# A nanobody against a Streptomyces pyridoxamine 5'-phosphate oxidase family protein

We begin with a 116-residue nanobody, modelled against a pyridoxamine 5'-phosphate oxidase family protein from Streptomyces.

The target sequence is: MVQNNAFRALDRQECIGLLAKVPVGRVVYTRQALPAVLPVNFALDTDASVLLCTSATSDLVRAIDGSVVAFEGDEFDPVTRSGWSVVVTGRAAVVTDPAEHERLSRSGPGSWMPMRDEVFVRIASEVISGRELIGARAAL

The starting nanobody is: QVQLQESGGGLVQAGGSLRLSCVASGRTISTLVMVWFRQAPGKERKFVAAIGSDGTLYAESVKGRFTISRDNAKNTVHLQMNSLKPEDTAVYYCHSSDFRSGVAYWGKGTQVTVSS

Here is the predicted structure of the unmutated complex.
Amino acid sequence: MVQNNAFRALDRQECIGLLAKVPVGRVVYTRQALPAVLPVNFALDTDASVLLCTSATSDLVRAIDGSVVAFEGDEFDPVTRSGWSVVVTGRAAVVTDPAEHERLSRSGPGSWMPMRDEVFVRIASEVISGRELIGARAAL
Amino acid sequence: QVQLQESGGGLVQAGGSLRLSCVASGRTISTLVMVWFRQAPGKERKFVAAIGSDGTLYAESVKGRFTISRDNAKNTVHLQMNSLKPEDTAVYYCHSSDFRSGVAYWGKGTQVTVSS
């Protein structure tokens, strides 16, 4: 007999630790009154805010700057049916401090060519929640 | 090519101290979040501590005993580990990611063993 997977709610510390493990997640936002989801590269700051890098002229920036959005990160193994999902909800804002922008611009790989209209976006961690899917194992 | 190299691990008695270092090459770390993880035998890697531009964060199990710091001139992150316990025994990994490319960088790890 195979038991179904169990869900466990994650606390804030667990959520932050899990998000720190992965480099890609998804921004969930409203575009023209409809839900939109966009995969993005990200980094997590120590206050659990999410840092993105994108073009200043992108549809994403226009849709999310100054708005409340969600960011979701996860990791699942479909064989064991186990993993986790974490959602950070908060206000997104373009980084406007020139010193911070300059420092972030220098943080890429040594061979990476920076974009001329590059901007950084921070999503504040106003709400963070998550759950773990505990892998199913045969019992009996 | 970006590389992270940990050092400073070793064998220490319970109650002792160790200082880990992580030297980065191929990139500047001054504006990035740098993270220490640890992995005990047979377990998943667990978050230990992180340092970003405006703060630090610690796992509850190490708060008050471990201190993360950064030396930007040497492109190095340190983990000062005090009041070590046998349950701190693990391989300690330095980690960062590039949020432009989505590439994750992991060091090879340094072994910390705390004897009772």
């Amino acid at each position: 007999m195979v038991q179904n997977n169990a869900f466990r709610a994650l606390d804030r510390q667990e959520c932050i630790g899990l998000l720190a493990k992965v480099p890609v997640g998804r921004v969930v936002y409203t575009r023209q009154a409809l839900p939109a989801v966009l995969p993005v590269n990200f980094a997590l700051d120590t206050d659990a805010s999410v840092l993105l890098c994108t073009s200043a002229t992108s549809d994403l920036v226009r849709a999310i700057d100054g708005s409340v959005v969600a960011f979701e990160g996860d990791e699942f193994d479909p064989v064991t049916r186990s993993g986790w999902s974490v959602v950070v909800t908060g206000r997104a804002a373009v980084v406007t401090d020139p010193a911070e922008h300059e420092r972030l611009s220098r943080s890429g790989p040594g061979s990476w060519m920076p974009m001329r209209d590059e901007v950084f976006v921070r999503i504040a961690s106003e709400v963070i929640s998550g759950r773990e899917l505990i892998g199913a194992r045969a019992a009996l | 090519q970006v590389q992270l190299q940990e050092s400073g691990g070793g064998l220490v008695q319970a109650g002792g101290s160790l200082r880990l270092s992580c030297v980065a090459s191929g990139r500047t770390i001054s504006t990035l979040v740098m993270v220490w993880f640890r992995q005990a035998p047979g377990k998943e890697r667990k978050f230990v501590a992180a340092i970003g531009s405006d703060g630090t964060l610690y796992a509850e199990s190490v708060k008050g005993r471990f201190t993360i710091s950064r030396d930007n001139a040497k492109n190095t992150v340190h983990l000062q580990m005090n009041s070590l316990k046998p349950e701190d025994t693990a391989v300690y990994y330095c980690h960062s990611s590039d949020f432009r490319s989505g590439v994750a960088y992991w060091g090879k790890g340094t072994q910390v063993t705390v004897s009772s």

Numbering runs sequentially along each chain, with no antibody scheme. Every structure and outcome here comes from computation, and none from experiment.

From CDR3, the binder's F99 lies among the target's F42, A43, L52, C53, L104 and F120, while the binder's R100 forms a salt bridge with the target's E118. CDR1 rests against the target's R103 and S107. On the other side, the framework and CDR2 cover the target helix running from Q13 to K21.

Each candidate makes one replacement in the template, our name for the best design so far.

## Around the rim of the interface

The binder with Y58Q, in CDR2, is predicted to underperform the template. The tyrosine's backbone hydrogen-bonds to the target's Q13, and with glutamine the model finds no reliable pose. Glutamine could make the same backbone bond, so that contact doesn't explain the loss.

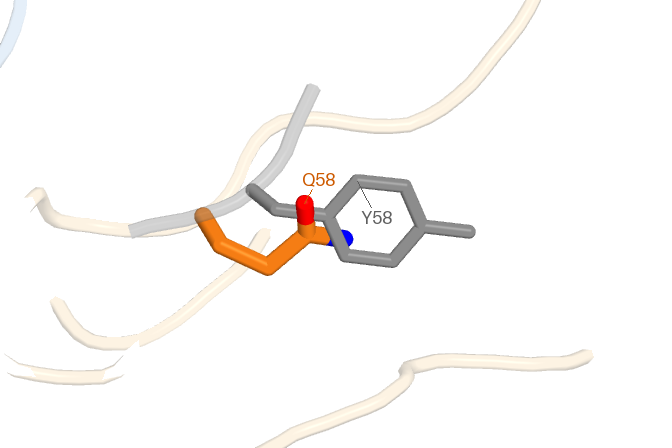
Y58Q, with no target residue near enough to draw; in these close-ups the old side chain is gray, the new one orange and target residues blue. Each close-up shows one of several predicted models, with close polar atoms joined by dashes; the description keeps to bonds found in a majority of the models.

G102L, in CDR3, is predicted to reduce affinity sharply. The glycine only grazes the target's P23 and N41, and the leucine version cannot be placed with confidence. Perhaps there is no room, or the loop needs glycine's backbone freedom.

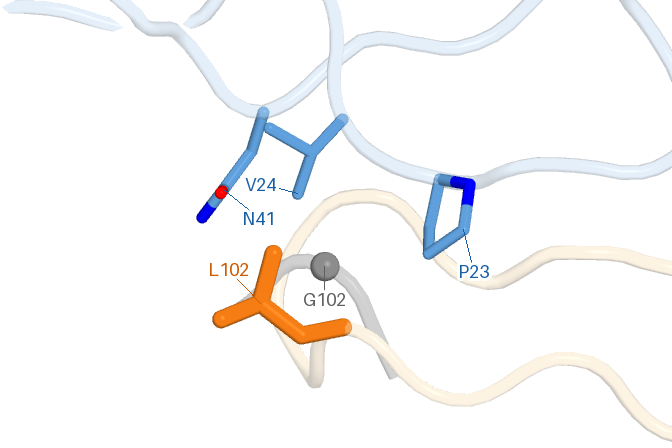
G102L beside the target's P23, V24 and N41.

Once V33W is made in CDR1, the predicted interaction is badly undermined. Valine lightly touches the target's L44, D45 and T46, while tryptophan leaves the pose uncertain. A light contact, it seems, need not mean space for a large ring.

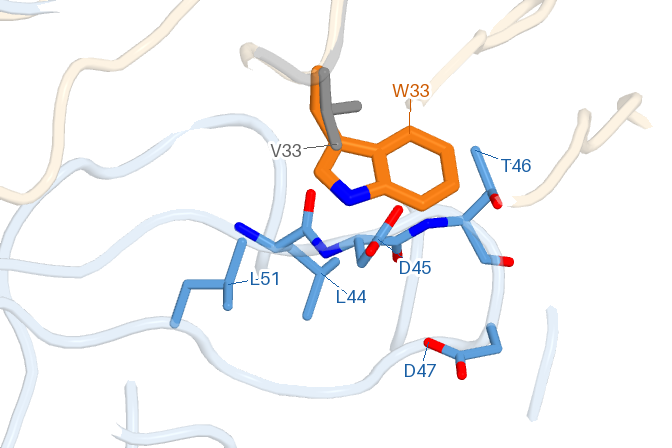
V33W laid onto the earlier design's pose, near the target's L44, D45, T46, D47 and L51.

The binder with Y105T, in CDR3, is expected to fall short of the template. Tyrosine brushes the target's P109, and threonine makes no lasting contact. The binder's T31, L32 and F99 also lose packing, against the target's R103, S107 and C53 respectively, so the ring may help position its neighbours.

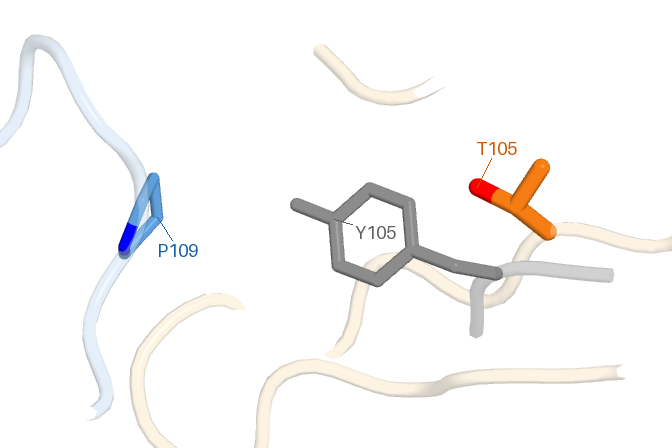
Y105T near the target's P109.

## Facing the target's S107 to G110 loop

T28H, in CDR1, is an affinity-enhancing change in the model, and it enters the template. Neither threonine nor histidine holds a steady contact with the target, although the binder's T31 gains packing on the target's S107. The benefit may come indirectly, through the shape of CDR1.

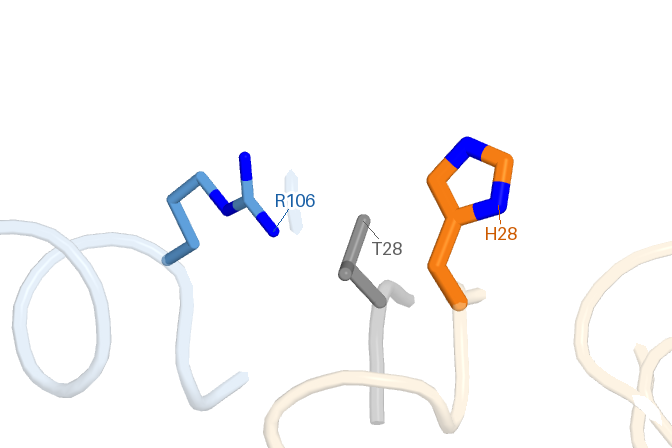
T28H near the target's R106.

Once D98G is made in CDR3, the modelled interaction is greatly weakened. Aspartate sits against the target's P109, and with glycine no dependable pose emerges. Removing the side chain probably costs both that contact and some order in the loop.

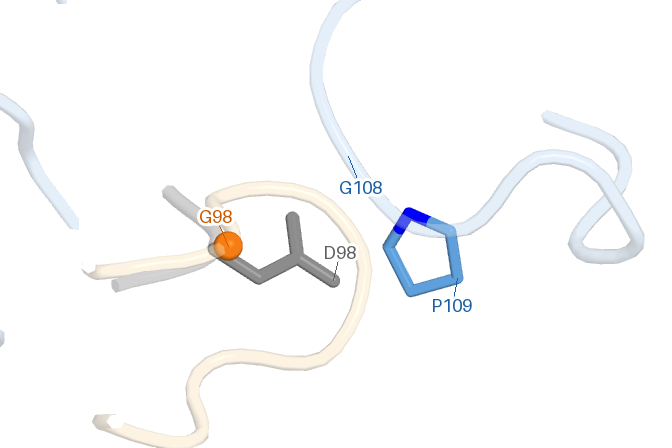
D98G laid onto the earlier design's pose, beside the target's G108 and P109.

The binder with D98E is predicted to underperform the template by a wide margin. Glutamate keeps the charge and adds just one carbon, yet the arrangement against the target's P109 gives way to an uncertain pose. Charge alone is evidently not enough.

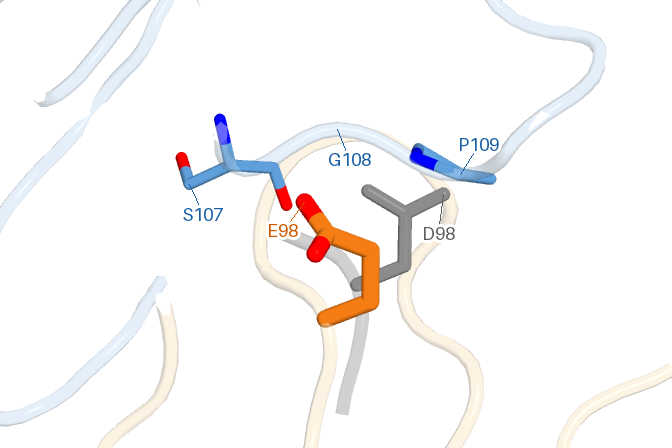
D98E beside the target's S107, G108 and P109.

R27Y, in CDR1, is predicted to raise affinity, so the template becomes T28H+R27Y. Arginine by now only skims the target's S107, G108 and P109, whereas tyrosine lies against G108 and P109. A flat ring plausibly suits the exposed backbone of glycine and the ring of proline.

The neighbours gain too. The binder's V2 meets the target's P109, and the backbones of the binder's H28 and T31 hydrogen-bond to the target's G108 and R103 respectively. A close approach of like charges, the binder's D54 and the target's D45, also disappears.

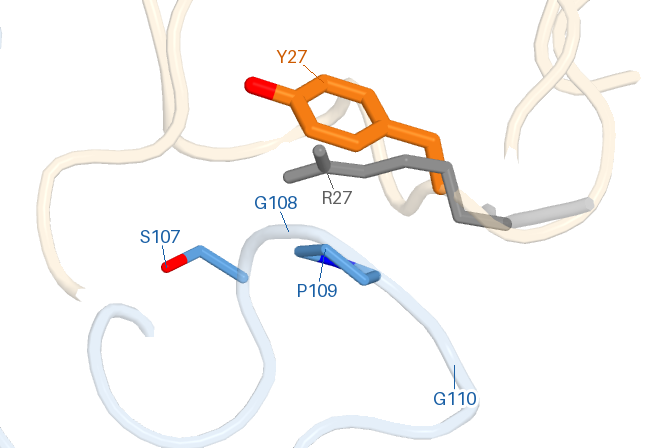
R27Y beside the target's S107, G108, P109 and G110.

## CDR2 against the target's D45 and T46

Once G52Y is made, the predicted interaction is severely undermined. Glycine hardly reaches the target's D45 and T46, and tyrosine does pack against them, with some new contacts appearing elsewhere. But the binder's H28 loses its bond to the target's G108, and its V33 and F37 lose packing on the target's D45 and A20. The ring may act as a wedge that shifts the whole binder.

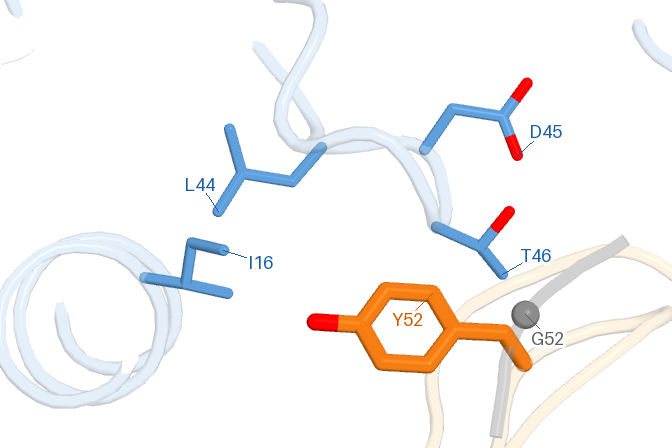
G52Y near the target's I16, L44, D45 and T46.

The binder with I51N is computed to bind less well than the template. Both residues just graze the target's T46. The binder's G55 gains a backbone bond to that threonine, but its T31 loses the bond to the target's R103, and its D54 again approaches the target's D45. This isoleucine usually points into a nanobody's core, so a polar substitute may unsettle CDR2.

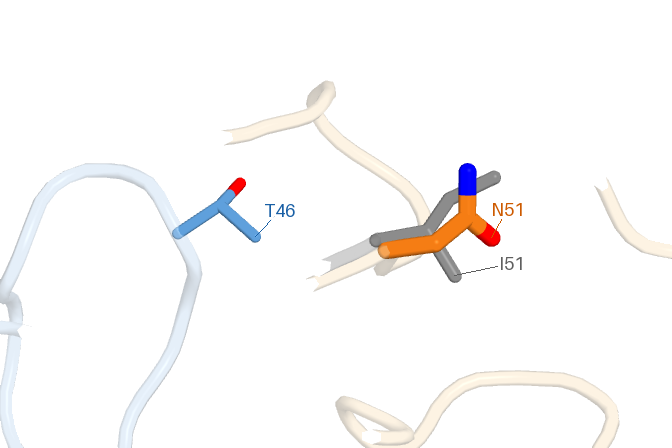
I51N near the target's T46.

## The middle of CDR3 and the base of CDR2

D98L is a strongly affinity-reducing change in the prediction. Leucine packs on the target's G108 as well as P109, but the binder's V2 leaves that proline, and its H28 and R100 lose hydrogen bonds to the target's G108 and L104. Taken with glycine and glutamate, this suggests the position needs aspartate's short reach and polarity together.

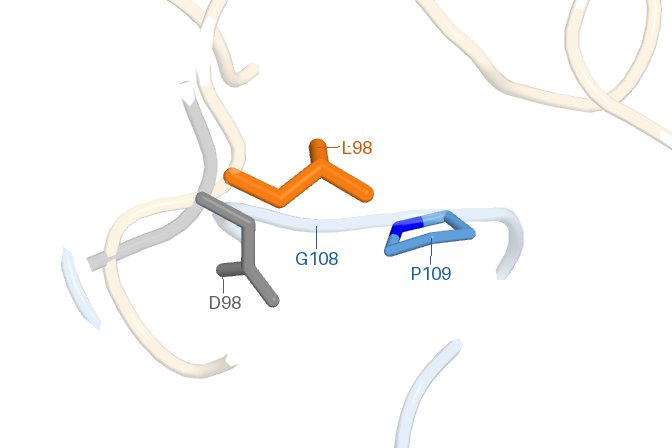
D98L beside the target's G108 and P109.

Once F99Y is made, the modelled interaction is about the same as in the template, and we keep phenylalanine. Tyrosine stays among the target's F42, A43, C53, L104 and F120, dropping the contact with L51 and adding a hydrogen bond to the backbone of L104. The binder's R100 gains packing on the target's S105, while its T31 loses the bond to the target's R103. The pocket appears to accept a hydroxyl without rewarding it.

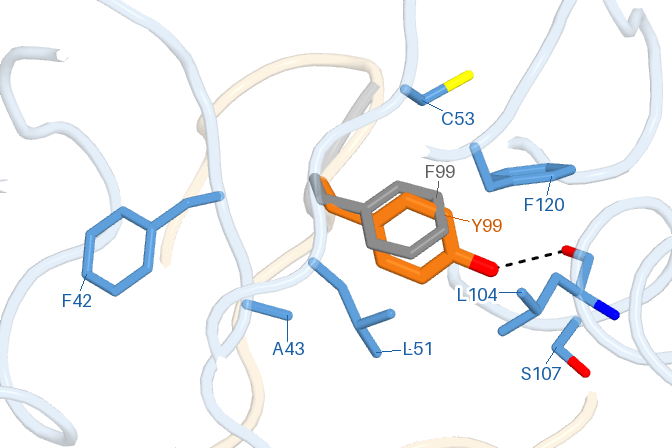
F99Y among the target's F42, A43, L51, C53, L104, S107 and F120.

The binder with A50V, at the base of CDR2, is predicted to underperform the template. Valine touches the target's T46 as faintly as alanine does, and the differences appear in CDR1. There the binder's T31 trades its contacts with the target's R103 for ones with R106 and S107, and the binder's H28 loses its bond to the target's G108. The added bulk may nudge the binder out of register.

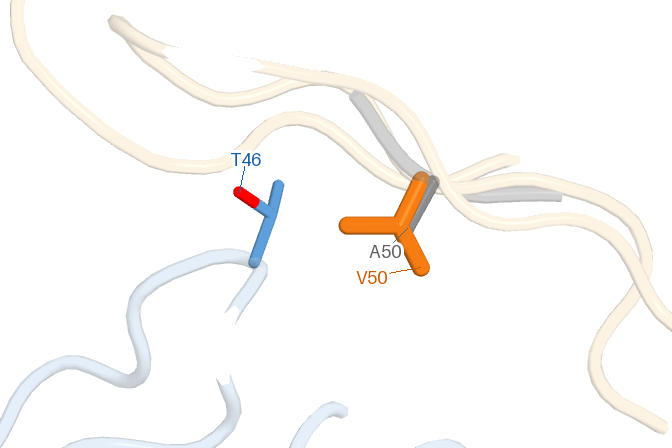
A50V near the target's T46.

R100S, in CDR3, is expected to cut affinity steeply. Besides its salt bridge with the target's E118, arginine hydrogen-bonds to the target's backbone at L104, S105 and S107, and packs on its C53 and W112. Serine has neither the reach nor the charge for this network, and the model settles on no trustworthy pose.

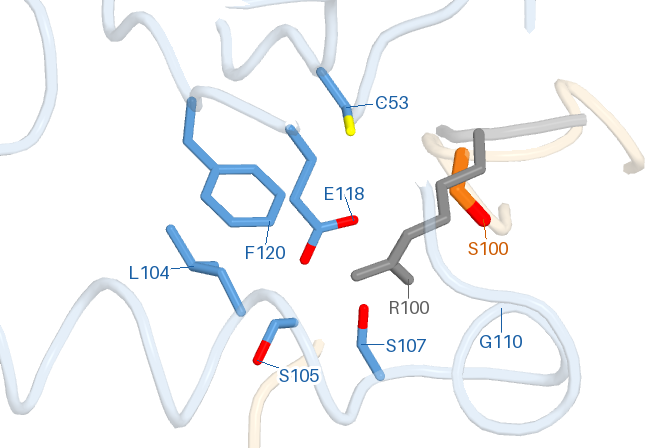
R100S among the target's C53, L104, S105, S107, G110, E118 and F120.

## The CDR2 turn and the far side of CDR3

Once D54A is made in CDR2, the predicted interaction is strengthened, and the template becomes T28H+R27Y+D54A. Aspartate has no stable contact, whereas alanine packs on the target's D45 and D47 and forms a backbone hydrogen bond to D45. The binder's S53 also bonds to that aspartate, and its G55 and L57 engage the target's T46. Removing a negative charge probably lets the turn settle onto this acidic patch.

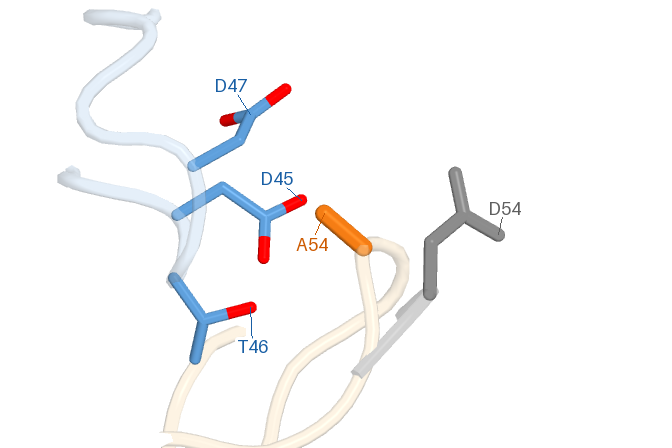
D54A beside the target's D45, T46 and D47.

The binder with R100G is predicted to fall far behind the template. Glycine offers no side chain for the target's E118 or its backbone at L104, S105 and S107, and no convincing pose is found. As with serine, the likely cause is the loss of a long, positively charged hydrogen-bond donor.

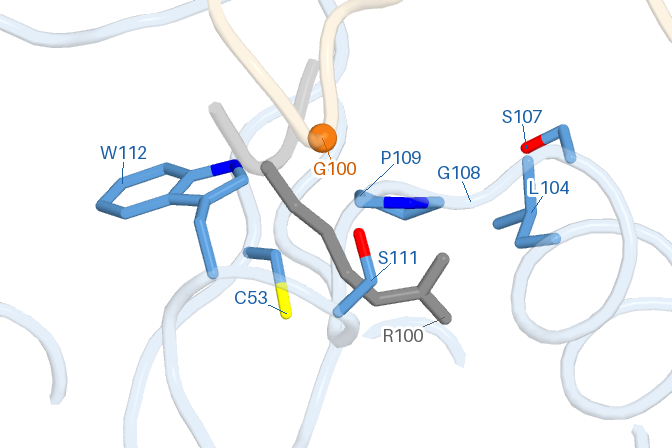
R100G near the target's C53, L104, S107, G108, P109, S111 and W112.

G102A, in CDR3, is an affinity-reducing change in the model. Alanine adds a faint touch on the target's V24 to those on P23 and N41. The binder's R100 gains packing on the target's G110, but its H28 loses the bond to the target's G108. A methyl costs less than leucine did, which fits a tight space or a backbone shape that favors glycine.

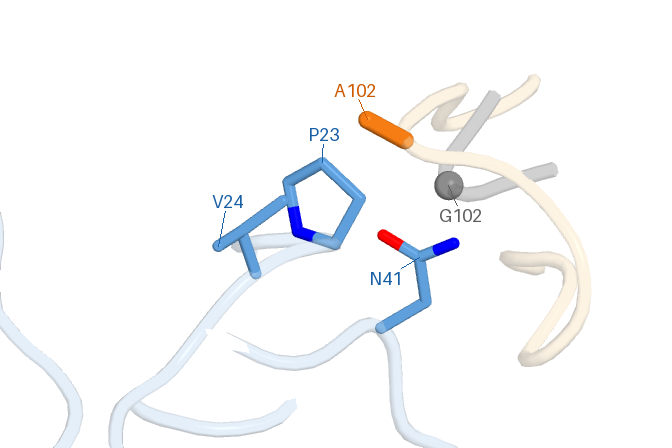
G102A beside the target's P23, V24 and N41.

Once S101P is made in CDR3, the computed interaction is much weaker. Serine grazes the target's N41, while proline packs on the target's M115, and the binder's L32 and D98 gain contacts with the target's G108. However, the binder's R100 loses its backbone bond to the target's N41, and its S97 and T31 lose contacts with the target's P23 and R103. Proline's rigid backbone probably reshapes the loop next to the arginine.

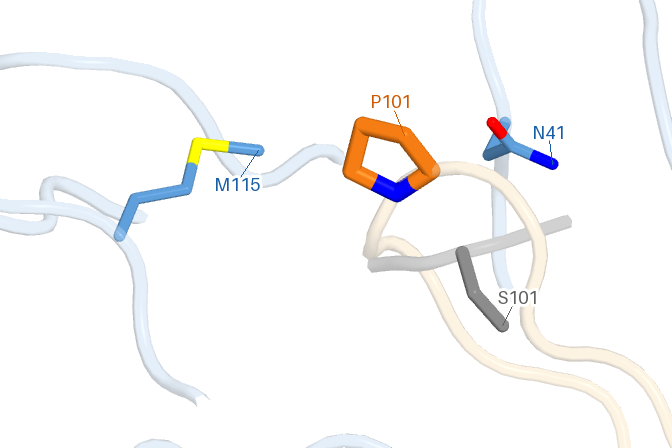
S101P near the target's N41 and M115.

## The whole interface

The best design overall is T28H+R27Y+D54A. It has a confidently modelled interface and is predicted to bind far better than the starting nanobody.

Its sequence is: QVQLQESGGGLVQAGGSLRLSCVASGYHISTLVMVWFRQAPGKERKFVAAIGSAGTLYAESVKGRFTISRDNAKNTVHLQMNSLKPEDTAVYYCHSSDFRSGVAYWGKGTQVTVSS

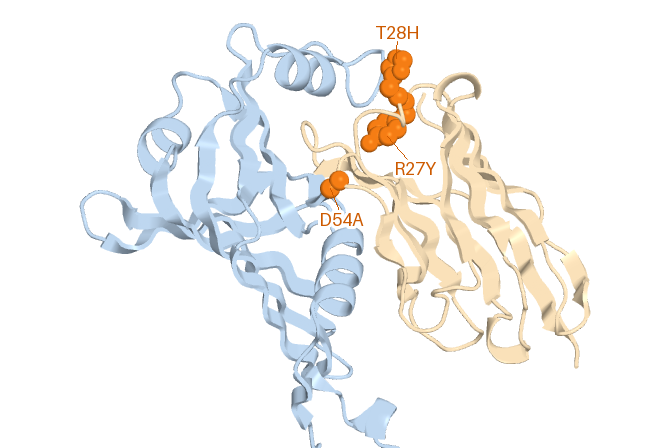
The final complex, with the target in pale blue, the binder in pale orange and the side chains that differ from the start as orange spheres.

So what does this target want? At the centre, the predictions favor an aromatic ring at binder position 99, either phenylalanine or tyrosine, in the pocket around the target's F42, C53 and F120. Beside it they favor arginine at 100, reaching the target's E118 and nearby backbone, and aspartate at 98.

On one flank, they favor tyrosines at binder positions 27 and 105 against the target's P109, with histidine at 28. On the other, they favor a small, neutral residue at 54, facing the target's D45 and D47. The framework's F37 and F47 stay against the target helix, though their contribution is untested.

The predictions argue against added bulk at binder positions 33, 50, 52 and 102, proline at 101, and trading I51 or Y58 for a polar amide. They also warn against judging a replacement by its own contacts alone: several candidates gain local packing, lose hydrogen bonds elsewhere and are expected to bind less well.